Client: The target is a MaoC family dehydratase from Nocardioides, possibly just one domain of it.

Target sequence: MRVFTTFEEVAEAAGTDLGTSDWVTIDQRRVNQFADATGDHQWIHVDLERAKQGPFGGTIAHGYLTLSLLPWLGSQVFTLRTPGAKLNYGLNKVRFPNPLLVGRRIRLHVHLAEVSDIPKGKQLVVRHTVEIEDEQKPACVAETVVLLLP

My starting design is a 74-residue minibinder: SLSEEERREVAALVEEFRRAAERIMRRAPPGEREAELYKAMREQVQKGKDVFEDSHQVFAAAELMMEIVEELLQ

Co-folded model of the target and the binder:
């Protein structure tokens, strides 16, 4: 795990890979909980019997579930202990290249794409890739924007 | 949303499946048709996963193929 304590350390890491999380299994219980939380109970996510006969041979996770896991998985990769506030400002773009079958393992790869100056501190562009074990295409690719405000 | 080219690629994959599904309905015994249709659909979806860049094309194709299967099994 990378720990950043100064703005200089963060700036020096610009354009580098910060590492990967451990593998985690995405099970049906987690998908069902996400369905309950969001109200998205489409059969392809929650109906085991129908989905087994369906186009993917089993239930698939919501794309937004994989996106929603970034803070948890990212905490295994790096920590910002710089002075001042850390604001999750938003996202530049998100893509879901590959469906994620429930029961598969995923991990997060984190790339610190950019560090730039803004009037009140630093802006980070952080690229996230949610990898699926034994598959070429990831479940999710997302760029997050973080503001470091001293 | 899909570009025009992406929609054409999806349509081509789905049309290939439609032809296979119609052959199944003509050739397979009535008791085996449903299982053979779903198997053919899963194989075609895998083909889409191998060639499409984005899961949105795969989902669009899968949705259309499901509609075809449901129509044929009515």
């Amino acid at each position: 795990m990378r720990v950043f304590t100064t703005f200089e350390e963060v700036a020096e890491a610009a354009g580098t890979d910060l590492g990967t999380s451990d593998w985690v299994t995405i099970d049906q219980r987690r998908v069902n909980q996400f369905a309950d939380a969001t109200g998205d109970h489409q059969w392809i996510h929650v109906d085991l019997e129908r989905a087994k006969q369906g186009p993917f041979g089993g239930t698939i996770a919501h794309g937004y579930l994989t996106l929603s896991l970034l803070p948890w998985l990212g905490s295994q990769v790096f920590t910002l202990r710089t002075p001042g506030a850390k604001l999750n400002y938003g996202l530049n773009k998100v893509r879901f290249p590959n469906p994620l079958l429930v029961g598969r393992r995923i991990r997060l790869h984190v790339h610190l794409a950019e560090v730039s100056d803004i009037p009140k501190g630093k802006q980070l562009v952080v690229r996230h890739t949610v990898e699926i074990e034994d598959e070429q295409k990831p479940a999710c690719v997302a760029e997050t924007v973080v503001l470091l405000l001293p | 949303s899909l570009s025009e080219e992406e929609r054409r690629e999806v349509a081509a994959l789905v049309e290939e499946f439609r032809r296979a599904a119609e052959r199944i309905m003509r050739r397979a015994p009535p008791g085996e048709r449903e299982a053979e249709l779903y198997k053919a659909m899963r194989e075609q979806v895998q083909k889409g996963k191998d060639v499409f860049e984005d899961s949105h094309q795969v989902f669009a194709a899968a949705e259309l193929m499901m509609e075809i299967v449901e129509e044929l099994l009515q």

Where does it sit?

Consultant: Its second and third helices and their connecting loop meet the target's G54–G57 and F96–P99 loops, with target I44, R50, Q53, I60 and K137 nearby. All structures and binding changes here are computed, not measured. Each trial is compared with the reference, the best design so far.

Client: Binder S55 hydrogen-bonds to the backbone of target F96 and P97 and rests against N98 and P99. With S55→A, would you predict a stronger or weaker binder?

Consultant: Neither; it is comparable. Alanine keeps the backbone bond to F96 and the packing, so the serine hydroxyl seems dispensable.

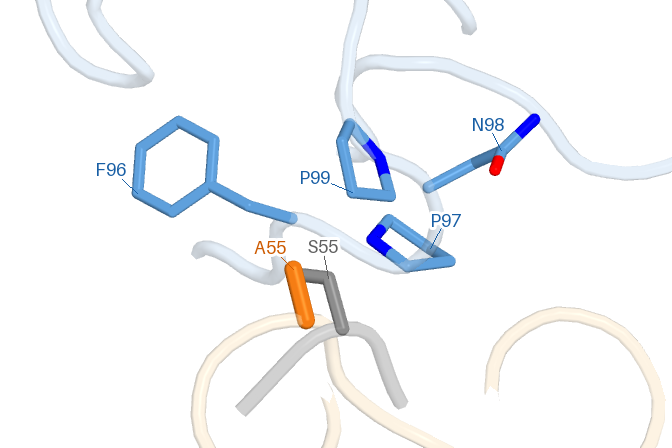
S55→A beside target F96–P99, with the old side chain gray, the new one orange and target residues blue. Each close-up shows one of several predicted models, with close polar atoms joined by dashes; the discussion ignores those that don't recur across predictions.

Client: Binder loop residue E53 grazes target P97 and K137. In which direction does E53→D push predicted binding?

Consultant: Nowhere. The shorter acid brushes the same residues, suggesting that reach matters little here.

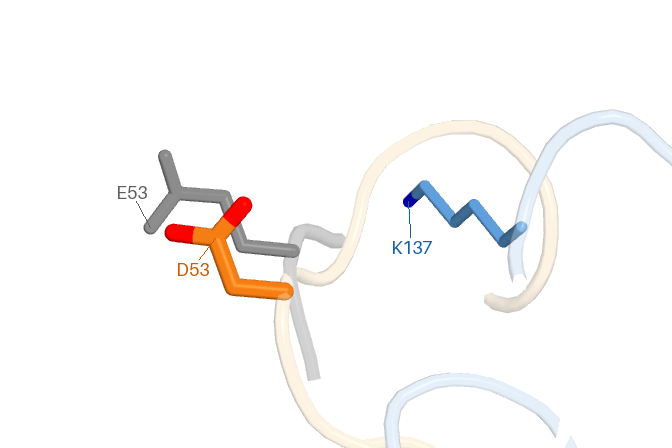
E53→D with target K137.

Client: Binder F59, in the third helix, lies against target F56, I60 and P99. Does F59→M give better predicted affinity?

Consultant: No, about equal. Methionine keeps F56 and I60 but loses P99, and binder M66 leaves target P55. A flexible hydrophobic chain can apparently stand in for the ring.

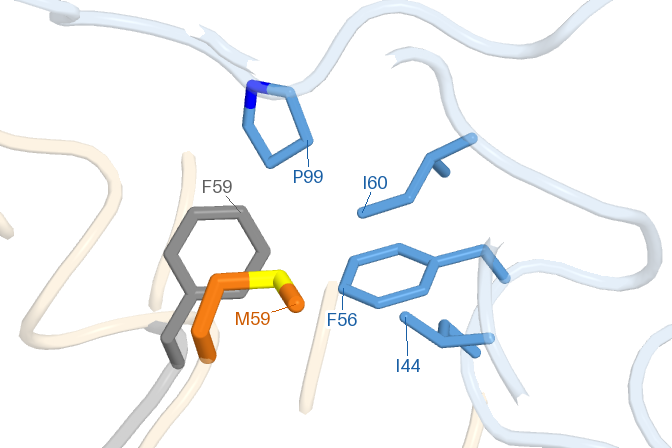
F59→M with target I44, F56, I60 and P99.

Client: Back at binder S55, against the target's F96–P99 loop, does S55→Y lose or gain predicted affinity?

Consultant: It loses affinity, and no reliable binding arrangement emerges. Where backbones approach closely enough to hydrogen-bond, there is probably room for serine or alanine but not an aromatic ring.

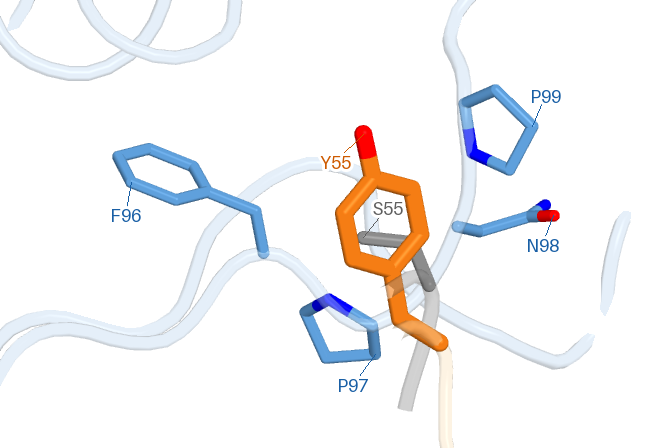
S55→Y with target F96–P99.

Client: How does E53→N, removing the binder's charge near target P97 and K137, alter the modelled interaction?

Consultant: Its strength is unaltered, and asparagine makes the same glancing contacts. Binder K49 gains a hydrogen bond to target P99 and a salt bridge to E135, and binder D50 a backbone bond to target K137, without evident benefit.

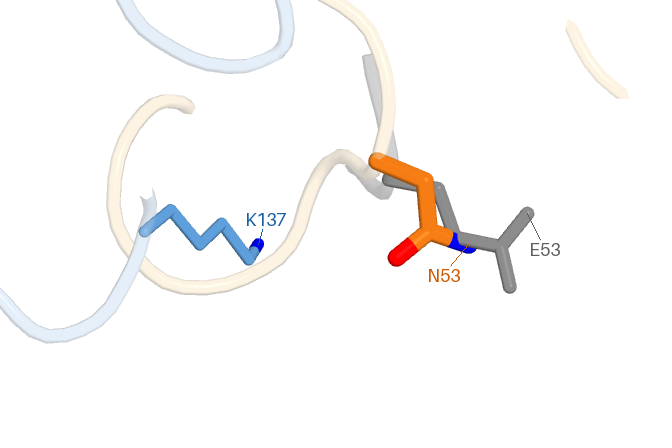
E53→N with target K137.

Client: If F59→H replaces the binder's ring against target F56, I60 and P99, do you expect stronger or weaker binding?

Consultant: About the same. Histidine trades those partners for target I44, while binder M66 shifts from target P55 to G54. The new contacts may offset the lost ones.

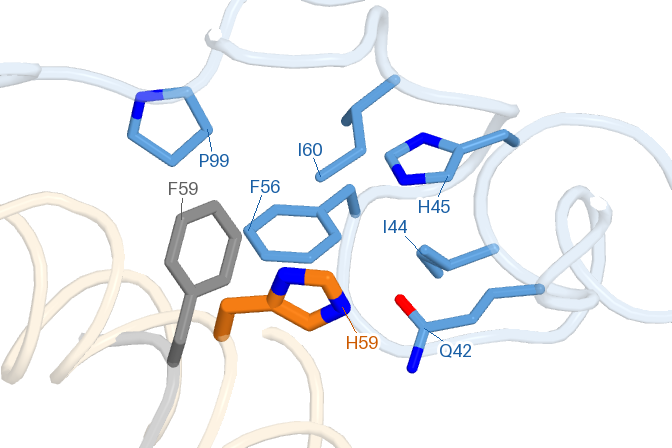
F59→H with target Q42, I44, H45, F56, I60 and P99.

Client: And which way does F59→W, in that same hydrophobic patch, push predicted binding?

Consultant: Downward, with no dependable placement on the target. Tryptophan is larger than phenylalanine, methionine or histidine and likely exceeds the available space.

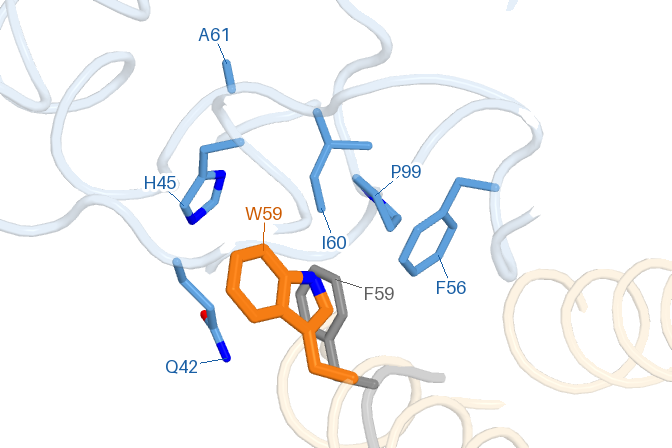
F59→W with target Q42, H45, F56, I60, A61 and P99.

Client: E53→K reverses the binder's charge beside target P97 and K137. Is predicted affinity better than the reference's?

Consultant: No, roughly equal. Lysine only skims P97, and binder V58 picks up target P99. With acidic, neutral and basic residues all tolerated, position 53 seems to contribute little.

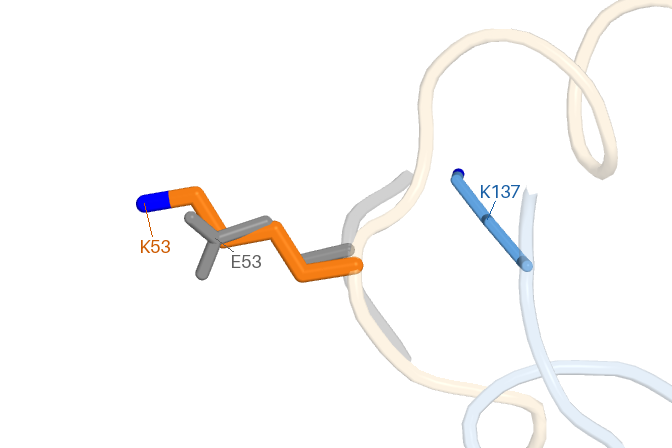
E53→K with target K137.

Client: Binder R42, in the second helix, hydrogen-bonds to target Q53's backbone and leans on P55. Does R42→S lose or gain predicted affinity?

Consultant: It loses, and the binder's position becomes uncertain. Serine is presumably too short to reach that backbone or cover the proline.

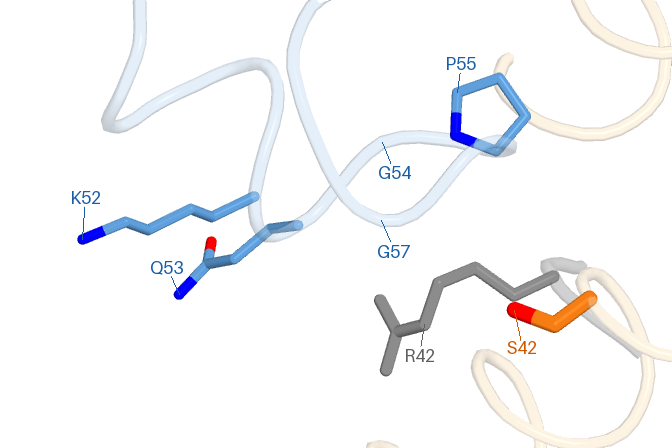
R42→S with target K52, Q53, G54, P55 and G57.

Client: Binder Y38, one helical turn away, lightly touches target Q53. How does Y38→Q alter the modelled interaction?

Consultant: Binding holds steady, with glutamine just as marginal. Binder K49 gains a salt bridge to target E135, and binder V58 meets target P99. Binder R42 loses its hydrogen bond, hinting that this bond alone is not arginine's whole value.

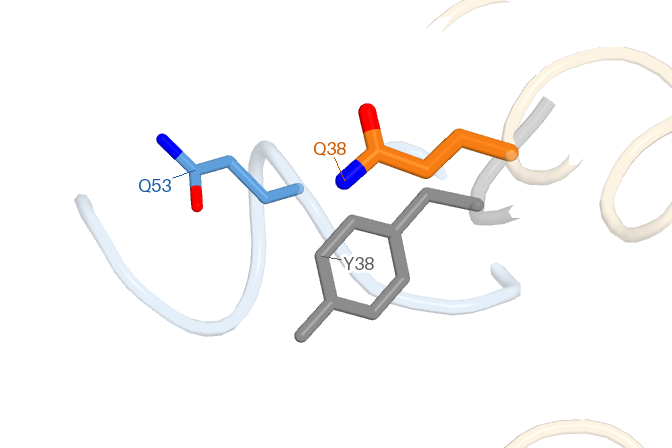
Y38→Q with target Q53.

Client: Binder E70, in the third helix, forms a salt bridge with target R50. Would you predict E70→F to be stronger or weaker?

Consultant: Weaker, without a trustworthy model of the complex. Phenylalanine cannot supply the opposite charge, and may leave a greasy ring exposed.

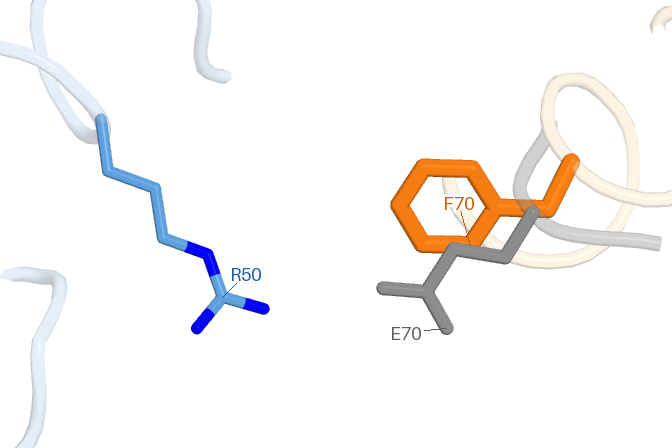
E70→F with target R50.

Client: Binder A62, mid-helix, presses against target P55. In which direction does A62→G push predicted binding?

Consultant: Upward, making this the new reference. Glycine scarcely meets P55, while binder M66 adds target G54 and keeps P55. Glycine usually costs helix stability, but removing the methyl may let the helix settle closer around this loop.

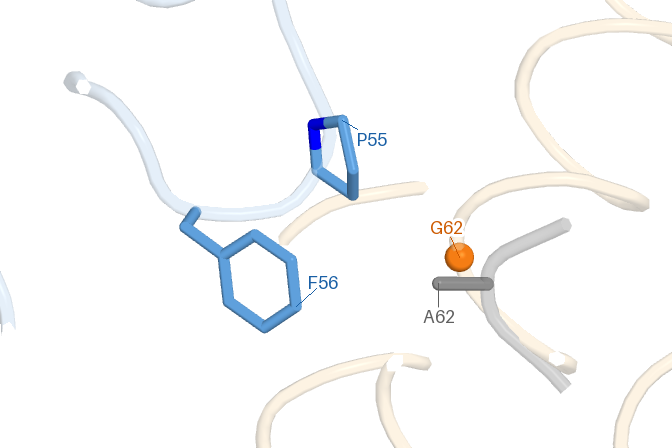
A62→G with target P55 and F56.

Client: Binder K49 hydrogen-bonds through its backbone to target K137. Does K49→R improve predicted affinity over the new reference?

Consultant: No, it is about equal. Arginine keeps that bond and adds a hydrogen bond to target N98 and a salt bridge to E135. Such polar pairings may barely repay the cost of displacing water.

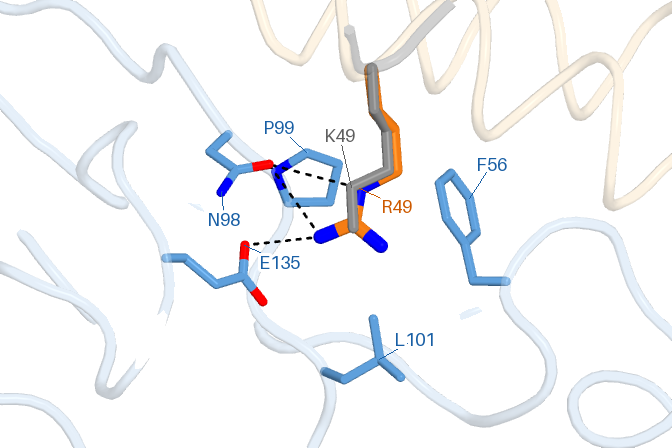
K49→R with target F56, N98, P99, L101 and E135.

Client: Binder F59 still faces target F56, I60 and P99. Does F59→I lose or gain predicted affinity?

Consultant: It gains greatly, and the reference becomes A62→G/F59→I. Isoleucine holds F56 and I60 without P99, and binder E63 now meets target I44. Methionine has the same partners without the gain, so the compact, branched shape may fit better. However, only isoleucine is tried alongside binder G62, which could also matter.

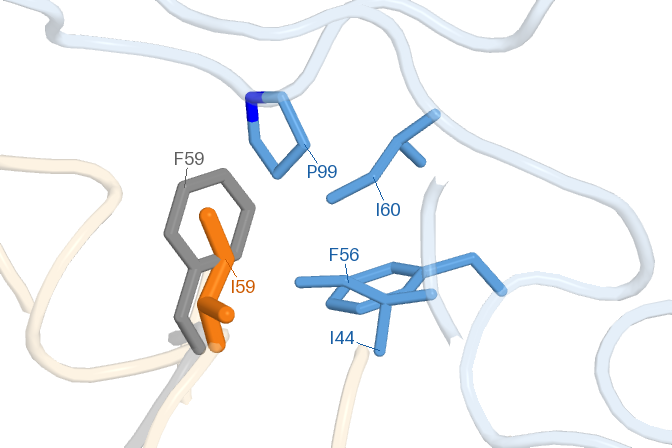
F59→I with target I44, F56, I60 and P99.

Client: In this reference, binder Y38 sits against target Q53. How does Y38→W alter the modelled interaction?

Consultant: It is diminished. Tryptophan keeps that contact and adds a hydrogen bond to Q53, and binder H56 reaches target F96, but binder E63 loses target I44. The larger ring may tilt the binder, though the contacts do not settle the cause.

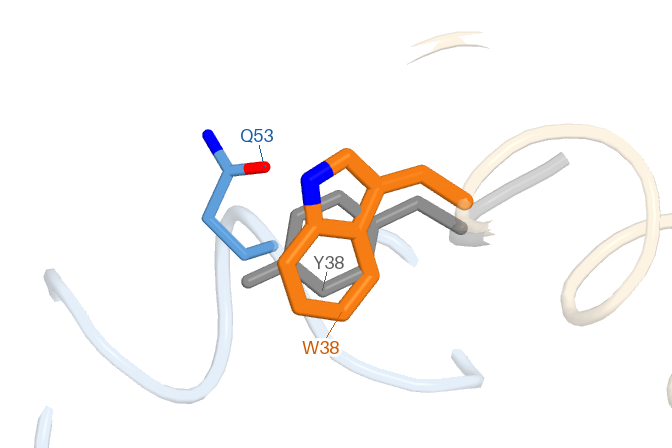
Y38→W with target Q53.

Client: Binder S55 still bonds to and nestles against the target's F96–P99 loop. On this reference, would you expect S55→A to be stronger or weaker?

Consultant: Neither. Alanine retains the backbone bonds to F96 and P97 and the packing with N98 and P99, again suggesting that smallness matters more than the hydroxyl. Serine stays.

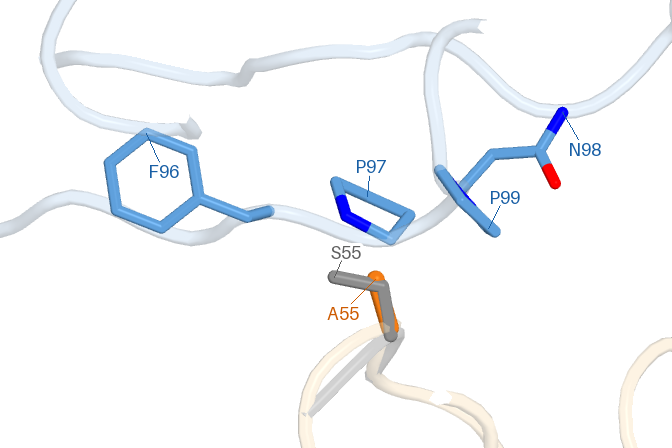
S55→A on the updated reference, with target F96–P99.

Client: Which design is best overall?

Consultant: The one carrying A62→G/F59→I, predicted to bind far better than the start, with a confidently modelled interface: SLSEEERREVAALVEEFRRAAERIMRRAPPGEREAELYKAMREQVQKGKDVFEDSHQVIAAGELMMEIVEELLQ

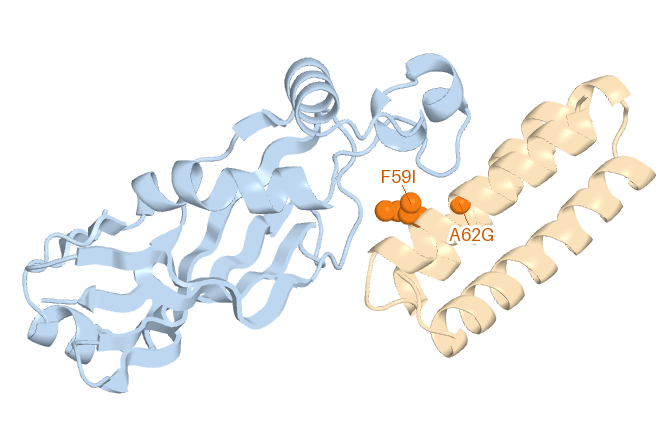
The final complex, with the target pale blue, the binder pale orange and the changed positions as orange spheres.

Client: So what does this target want from a binder?

Consultant: The predictions favor a close fit around target P55 and F56. Binder M41, V45, V58 and M66 supply hydrophobic cover there, though no trial replaces them. On the binder, the favored choices are glycine at 62, isoleucine at 59 against target F56 and I60, and serine or alanine at 55, where the backbones pair. They also favor keeping binder R42 against target Q53 and P55, and binder E70 opposite target R50.

Binder position 53 tolerates either charge, and 49 takes lysine or arginine, its backbone bonding to target K137. Avoid bulky replacements on the binder, namely tyrosine at 55, tryptophan at 38 or 59 and phenylalanine at 70, and avoid shortening 42 to serine. Extra polar contacts alone bring no predicted gain in these trials; both improvements come from smaller side chains facing the target's P55–F56 patch.